# Reshaping a minibinder against a haloacid dehalogenase

We start with a 68-residue helical minibinder, modelled with its first and third helices against a haloacid dehalogenase from Acidithiobacillus.

Target sequence: MSRMRMAVDADQVLFDFDTAWRSTAEDLLERRLQQCGHSYHLMARYQLSMSEYHRCWAEFHRRKIWRDCPVFPKALATVRSWLDAGHEVFVVSAVDVEARKLRQQALDALGLQRVCLVGVGSKGSKYQTLKILKPDLFADDLWKHCGEAVDAGVPQVVRVSGGHDGGGDPVPGVKVVRGIEEIGL

Starting binder: SEEREREERRRELKKTLLDIMREATKPSGGMNDEQLEELYEFFANKFGVRDLPLAKAIAIFLNWWGEQ

Co-folded model of the target and the binder:
Amino acid sequence: MSRMRMAVDADQVLFDFDTAWRSTAEDLLERRLQQCGHSYHLMARYQLSMSEYHRCWAEFHRRKIWRDCPVFPKALATVRSWLDAGHEVFVVSAVDVEARKLRQQALDALGLQRVCLVGVGSKGSKYQTLKILKPDLFADDLWKHCGEAVDAGVPQVVRVSGGHDGGGDPVPGVKVVRGIEEIGL
Amino acid sequence: SEEREREERRRELKKTLLDIMREATKPSGGMNDEQLEELYEFFANKFGVRDLPLAKAIAIFLNWWGEQ
Repeated sequence: MSRMRMAVDADQVLFDFDTAWRSTAEDLLERRLQQCGHSYHLMARYQLSMSEYHRCWAEFHRRKIWRDCPVFPKALATVRSWLDAGHEVFVVSAVDVEARKLRQQALDALGLQRVCLVGVGSKGSKYQTLKILKPDLFADDLWKHCGEAVDAGVPQVVRVSGGHDGGGDPVPGVKVVRGIEEIGL
Repeated sequence: SEEREREERRRELKKTLLDIMREATKPSGGMNDEQLEELYEFFANKFGVRDLPLAKAIAIFLNWWGEQ
């Protein structure tokens, strides 16, 4: 079997970011958050004030939750199977340097030291990284980044639904799956 | 032999990193082969990557380059 290079997003693809963020926010605000729709945007999803939104993010960073997010078990098993088959696996994430380092610690603690995390910055485009890396497959929960991968020439681009609307307009020709375990190679 | 295999891995790692660096430098006008060799030597010495797994060396470069 030919060796492939896989690149996947971290949040809502491998790590259950939404559960960790919500839990942190509910603890800080001392109330339950009601989900209003399926928006990717957390302030809209939970109808938070600007002040509450920024306080929740500050607490998320202060507690270093990037290291402690739960993983999706089937996604983890899929990554392990790709590595066992001899494929390369990169995580390409729009996170700052601190979050990147904390997430790599989380991967290492799971025995996934062979999975290398590349950060593009918290507001960064993945286009240039994907153009350089030339993965055979890219999976992401955001339509924006799926579009960047198509534009970068990645031959197989898949959106992972992630429990939200994808934050933008659907990209033509990109299949949607519930998790990376559903991707056919 | 193990020595031959190590040297082959180092040669393959350098070849791949030079290709990565060629692509990474294109938006800023590109680099010729001599410039790419100088970038590789600086990077490889700075991060000690010559005996690392290829994927790890690539990620170190991409993270470093993106932070410049």

Nothing here has been made or tested, so every structure and outcome is a prediction.

On the binder's first helix, I20, E23 and A24 gather around target I132, and E23 forms a salt bridge with target K134. The third helix lies across the target's strands: binder A55 and I58 meet F90, A59 meets C116, and L62 reaches V118 and I132. Binder N63 hydrogen-bonds to the backbone of target L117 and G119, while binder E67 rests against V97 and pairs with R100.

Each step makes one or two swaps in the parent, the best design so far, and is judged against it.

## K56->Y + I58->D

With K56->Y + I58->D we get a far poorer predicted binder. The model cannot place it reliably. In the parent, K56 only grazes target C116, while I58 lies against target F90. Putting a charged aspartate beside that aromatic ring is plausibly costly, though we cannot separate the swaps.

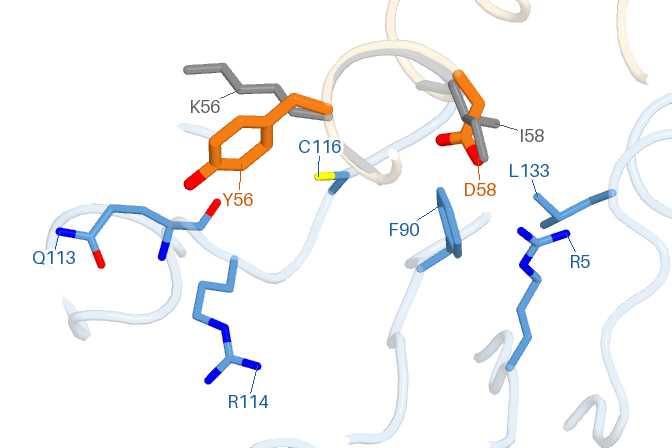
K56->Y + I58->D laid onto the parent's pose near target F90 and C116, with old side chains gray, new ones orange and target residues blue. Only one of the repeated predictions is pictured each time, with dashes for its possible hydrogen bonds; a bond that most other predictions lack is treated as absent in the text.

## Q35->E + A55->S

Q35->E + A55->S is expected to help. Position 35, on the second helix, has no lasting target contact either way. Serine 55 keeps alanine's contact with target F90 and adds a hydrogen bond to target E88. That small hydroxyl is a reasonable explanation, although it is not tested alone. Both swaps enter the parent.

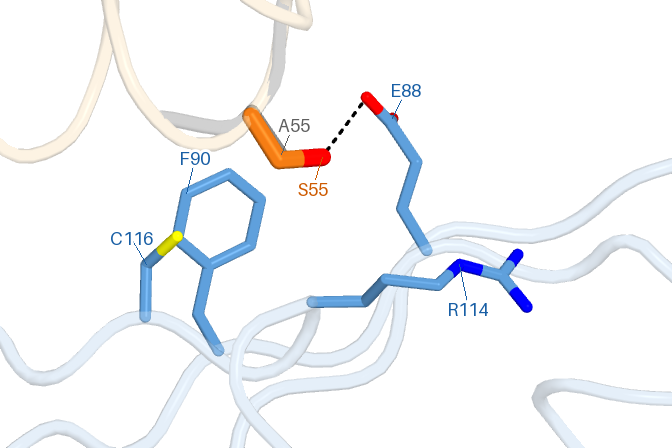
A55->S beside target E88 and F90.

## I20->F + L54->E

Next, I20->F + L54->E leaves predicted binding about level. Phenylalanine extends position 20's reach from target I132 to L133. Glutamate 54 forms a salt bridge with target R3, but also brings its charge near target E88, which leucine only brushed. Gains and costs may cancel, and we keep the parent.

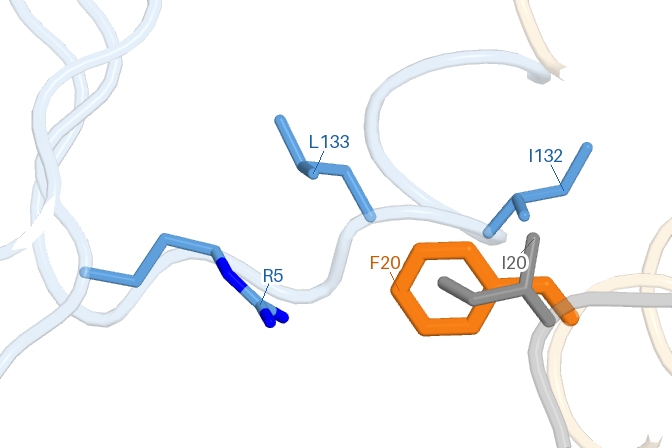
I20->F with target R5, I132 and L133.

## P27->Q + K56->Y

The pair P27->Q + K56->Y is expected to hurt. Loop position 27 skims target Q128 before and after. Tyrosine 56 retains lysine's contact with target C116, adds Q113 and R114, and hydrogen-bonds to the Q113 backbone. Those additions do not explain the setback; losing the loop's rigid proline might contribute.

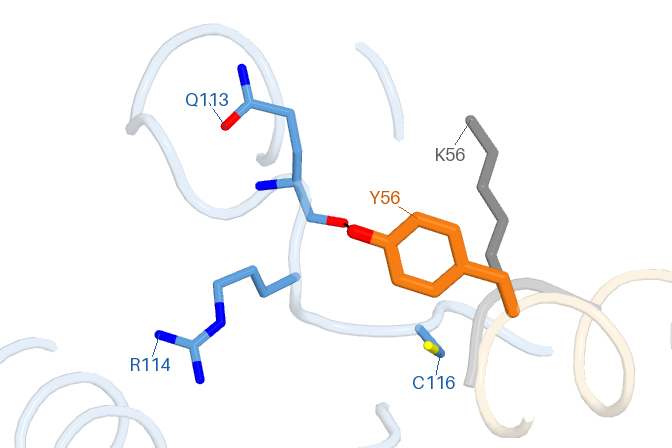
K56->Y with target Q113, R114 and C116.

## I20->L + N63->Y

I20->L + N63->Y gives a much poorer predicted binder. No dependable pose emerges. Leucine is a mild change beside target I132, whereas tyrosine removes the compact amide that bonds to the backbone of target L117 and G119. I suspect the tyrosine, but this pair cannot prove it.

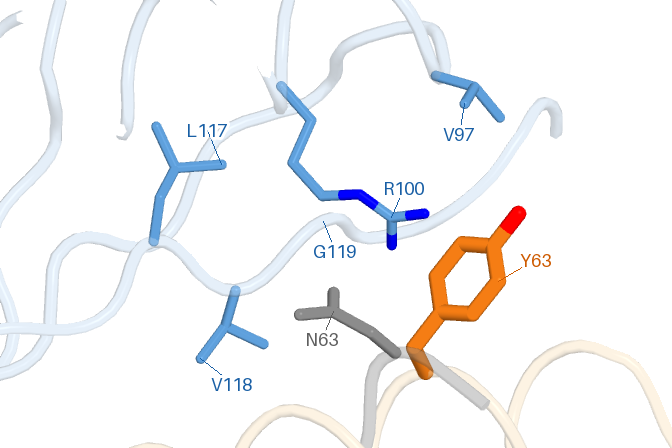
N63->Y near target R100, L117 and G119.

## M31->K + L54->M

M31->K + L54->M yields a better predicted binder. Loop position 31 has no steady contact with the target, and methionine 54, like leucine, only brushes target E88. Elsewhere, binder L62 now reaches target L133. The swapped residues' own contacts leave the gain unexplained. We carry both forward.

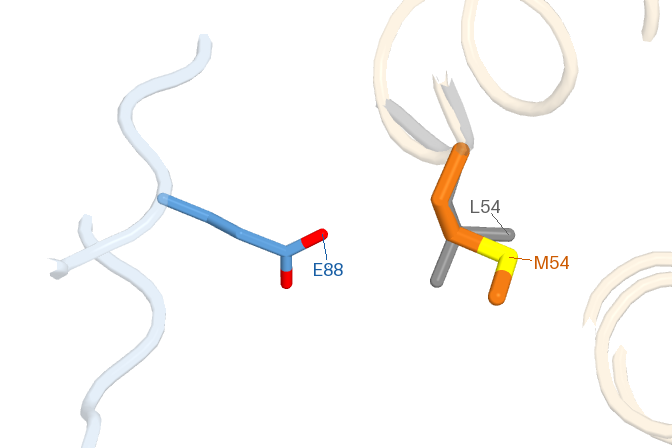
L54->M beside target E88.

## S55->M + N63->Y

We expect S55->M + N63->Y to hurt badly. The binder's placement becomes uncertain. Methionine cannot supply serine's hydrogen bond to target E88, and tyrosine again displaces the amide that holds the target backbone. Both add bulk, and either could be responsible.

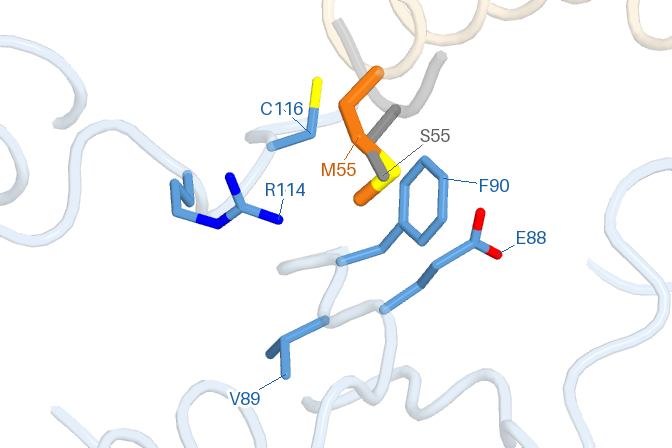
S55->M among target E88, F90 and C116.

## A59->L

On its own, A59->L makes a far poorer predicted binder. Alanine sits against target C116; with leucine, the model finds no trustworthy arrangement. Perhaps a branched, greasy side chain fits awkwardly where the helix meets the strand.

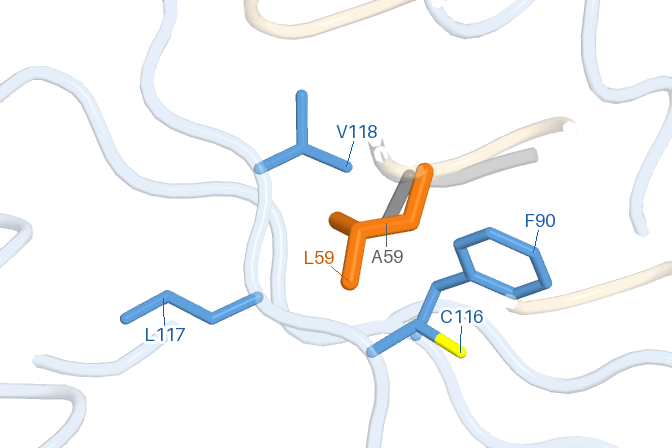
A59->L near target C116, L117 and V118.

## E67->Q

E67->Q is expected to make little difference. Glutamate lies against target V97 and forms a salt bridge with R100, while neutral glutamine only grazes them. This suggests that the charge pair, out at the binder's end, contributes little overall. The parent stays.

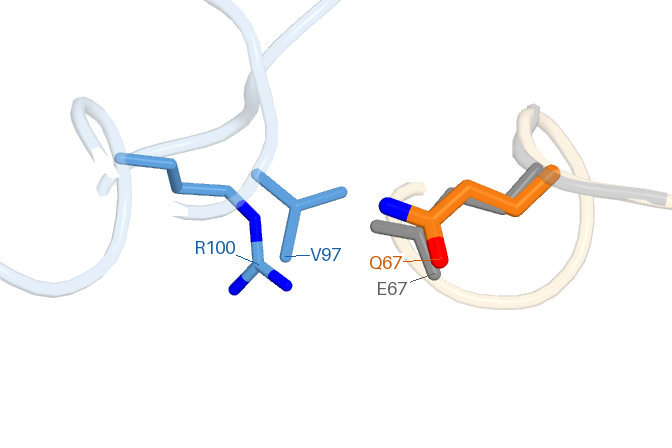
E67->Q with target V97 and R100.

## A24->F

A24->F is expected to hurt considerably. Phenylalanine keeps alanine's contact with target I132 and adds Q128, but binder E23 loses its salt bridge to K134, and binder I58 leaves F90. The ring seems to wedge the partners apart, a cost that a new bond from binder K56 to the target's Q113 backbone does not repay.

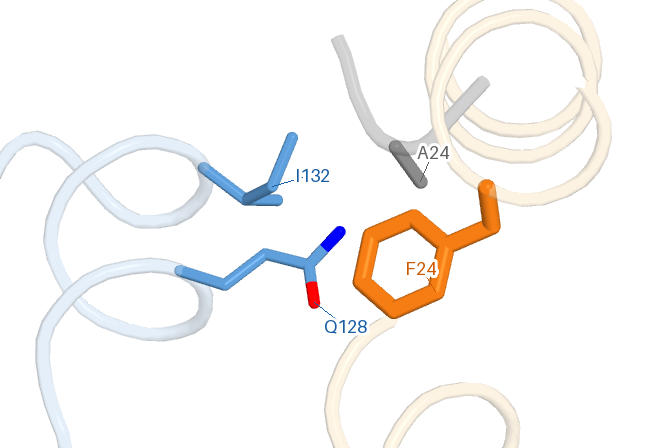
A24->F with target Q128 and I132.

## A59->W + E67->W

Together, A59->W + E67->W produce a much poorer predicted binder. There is no reliable pose to inspect. Large rings replace both the methyl against target C116 and the glutamate paired with target R100. Crowding at 59 seems likely, though position 67 may share the blame.

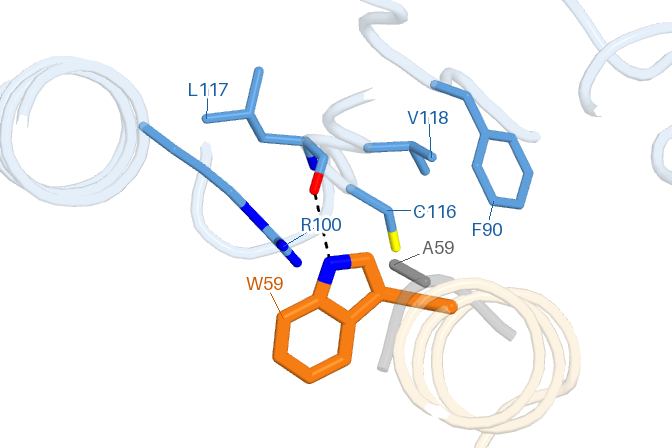
A59->W near target F90, C116 and V118.

## E23->R + I58->M

Predicted binding hardly moves with E23->R + I58->M. Arginine gives up the salt bridge and puts positive charge near target R5 and K134, but it keeps contact with I132 and K134 and bonds to the I132 backbone, perhaps compensating. Methionine covers target F90 as isoleucine does. Neither swap is kept.

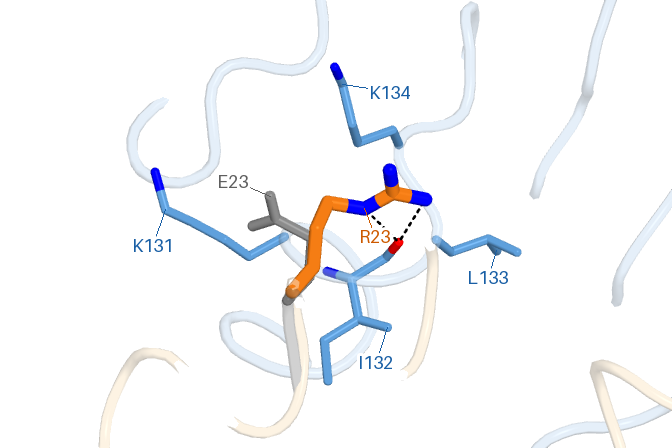
E23->R with target K131, I132 and K134.

## I20->M

The single swap I20->M is expected to help. Isoleucine touches target I132, and methionine spans both I132 and L133. Nearby, binder E23 shifts its nonpolar contact from target K134 to K131 while keeping its salt bridge. A long, flexible side chain apparently suits this hydrophobic patch. This becomes the parent.

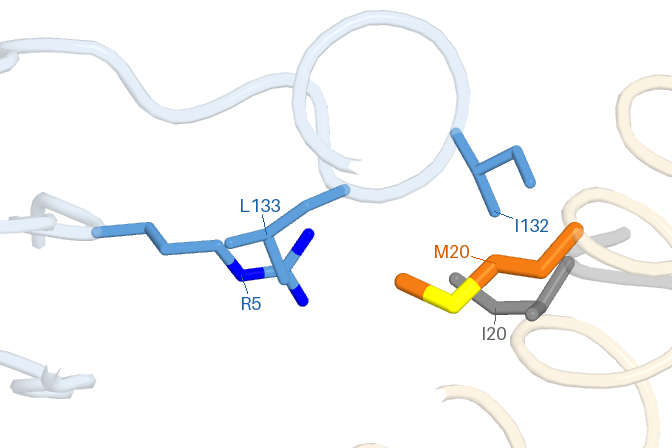
I20->M with target R5, I132 and L133.

## I58->H + L62->P

I58->H + L62->P leaves us with a far poorer predicted binder. The model cannot settle on a placement. Histidine brings polarity to target F90, and proline removes the leucine linking target V118, I132 and L133. Proline also tends to break helices, so the fold itself may suffer.

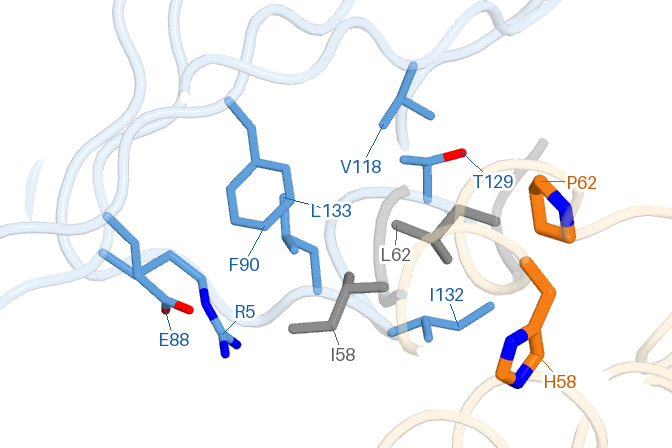
I58->H + L62->P laid onto the parent's pose near target F90, V118, I132 and L133.

## A24->M + E67->M

A24->M + E67->M is expected to hurt substantially. Methionine 24 still meets target I132, but binder M20 and L62 both lose L133, and methionine 67 lets go of target V97 and R100. Since glutamine at 67 is tolerated and phenylalanine at 24 is not, extra bulk at 24 is the likelier cause.

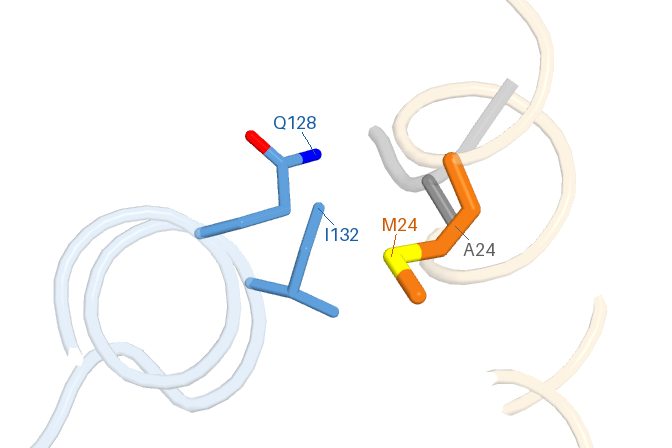
A24->M with target Q128 and I132.

## E23->L + N63->Y

From E23->L + N63->Y comes a much poorer predicted binder. The pose shifts. Leucine touches target Q128 and I132 but cannot pair with K134. Tyrosine only skims target R100, and the bonds to the L117 and G119 backbone disappear. Binder A24 and L62 also slip off target I132. Losing those backbone bonds may let the binder slide, although both swaps could contribute.

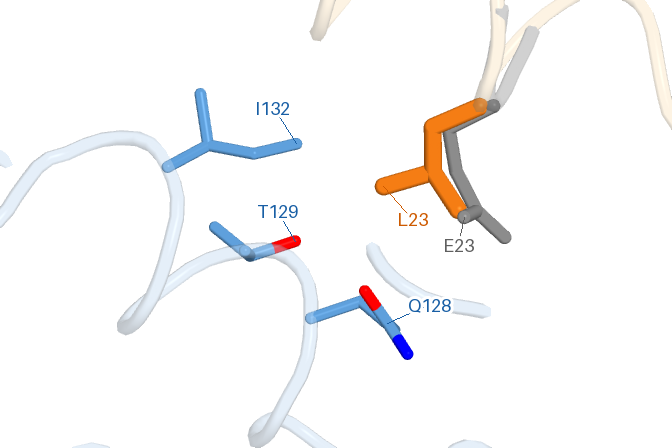
E23->L near target Q128, T129 and I132, with the old binder laid onto the new pose.

## A59->Q

A59->Q is expected neither to help nor to hurt appreciably. Glutamine keeps the contact with target C116, reaches L117, and hydrogen-bonds to Q104 and the L117 backbone. So size alone cannot explain leucine's result; a flexible side chain with a polar tip apparently finds room and partners. We retain alanine.

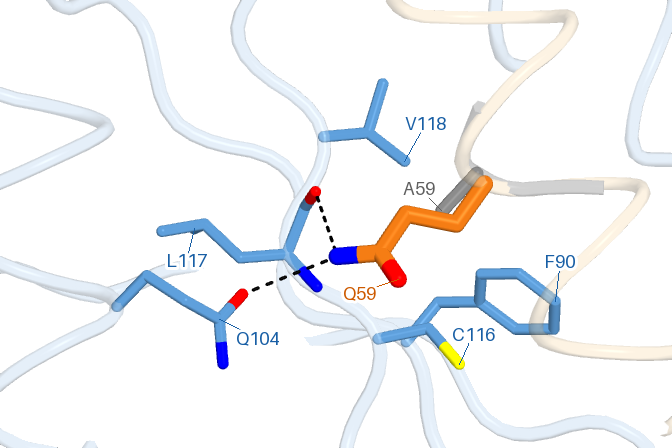
A59->Q with target Q104, C116 and L117.

## What this target wants

The best design carries I20->M + M31->K + Q35->E + L54->M + A55->S. It is a far better predicted binder than the start, with a confidently modelled interface.

Final binder: SEEREREERRRELKKTLLDMMREATKPSGGKNDEELEELYEFFANKFGVRDLPMSKAIAIFLNWWGEQ

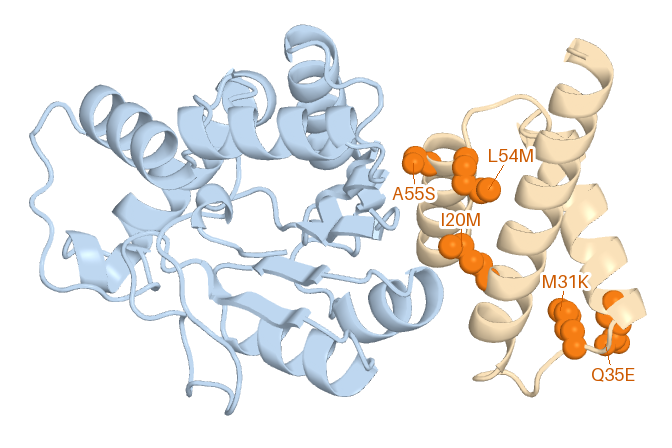
The final complex, with the target pale blue, the binder pale orange and side chains that differ from the start as orange spheres.

The predictions favor hydrophobic cover over target I132, L133, V118 and F90. On the binder, that means methionine at 20, leucine at 62, and isoleucine, or perhaps methionine, at 58. They favor alanine at 24 and alanine or glutamine at 59. Small serine suits 55, against target F90, though its hydrogen bond to E88 is absent from the final model.

Asparagine at binder 63 looks worth keeping for its bonds to the target backbone: every variant with tyrosine there fares much worse, although each includes another swap. The salt bridges from binder E23 and E67 appear more negotiable.

The predictions most clearly disfavor bulk at 24 and leucine at 59. Paired swaps also warn against large rings at 59 and 63, aspartate or histidine at 58, and proline at 62. An added contact seems worthwhile only when the helices keep their close fit to the target.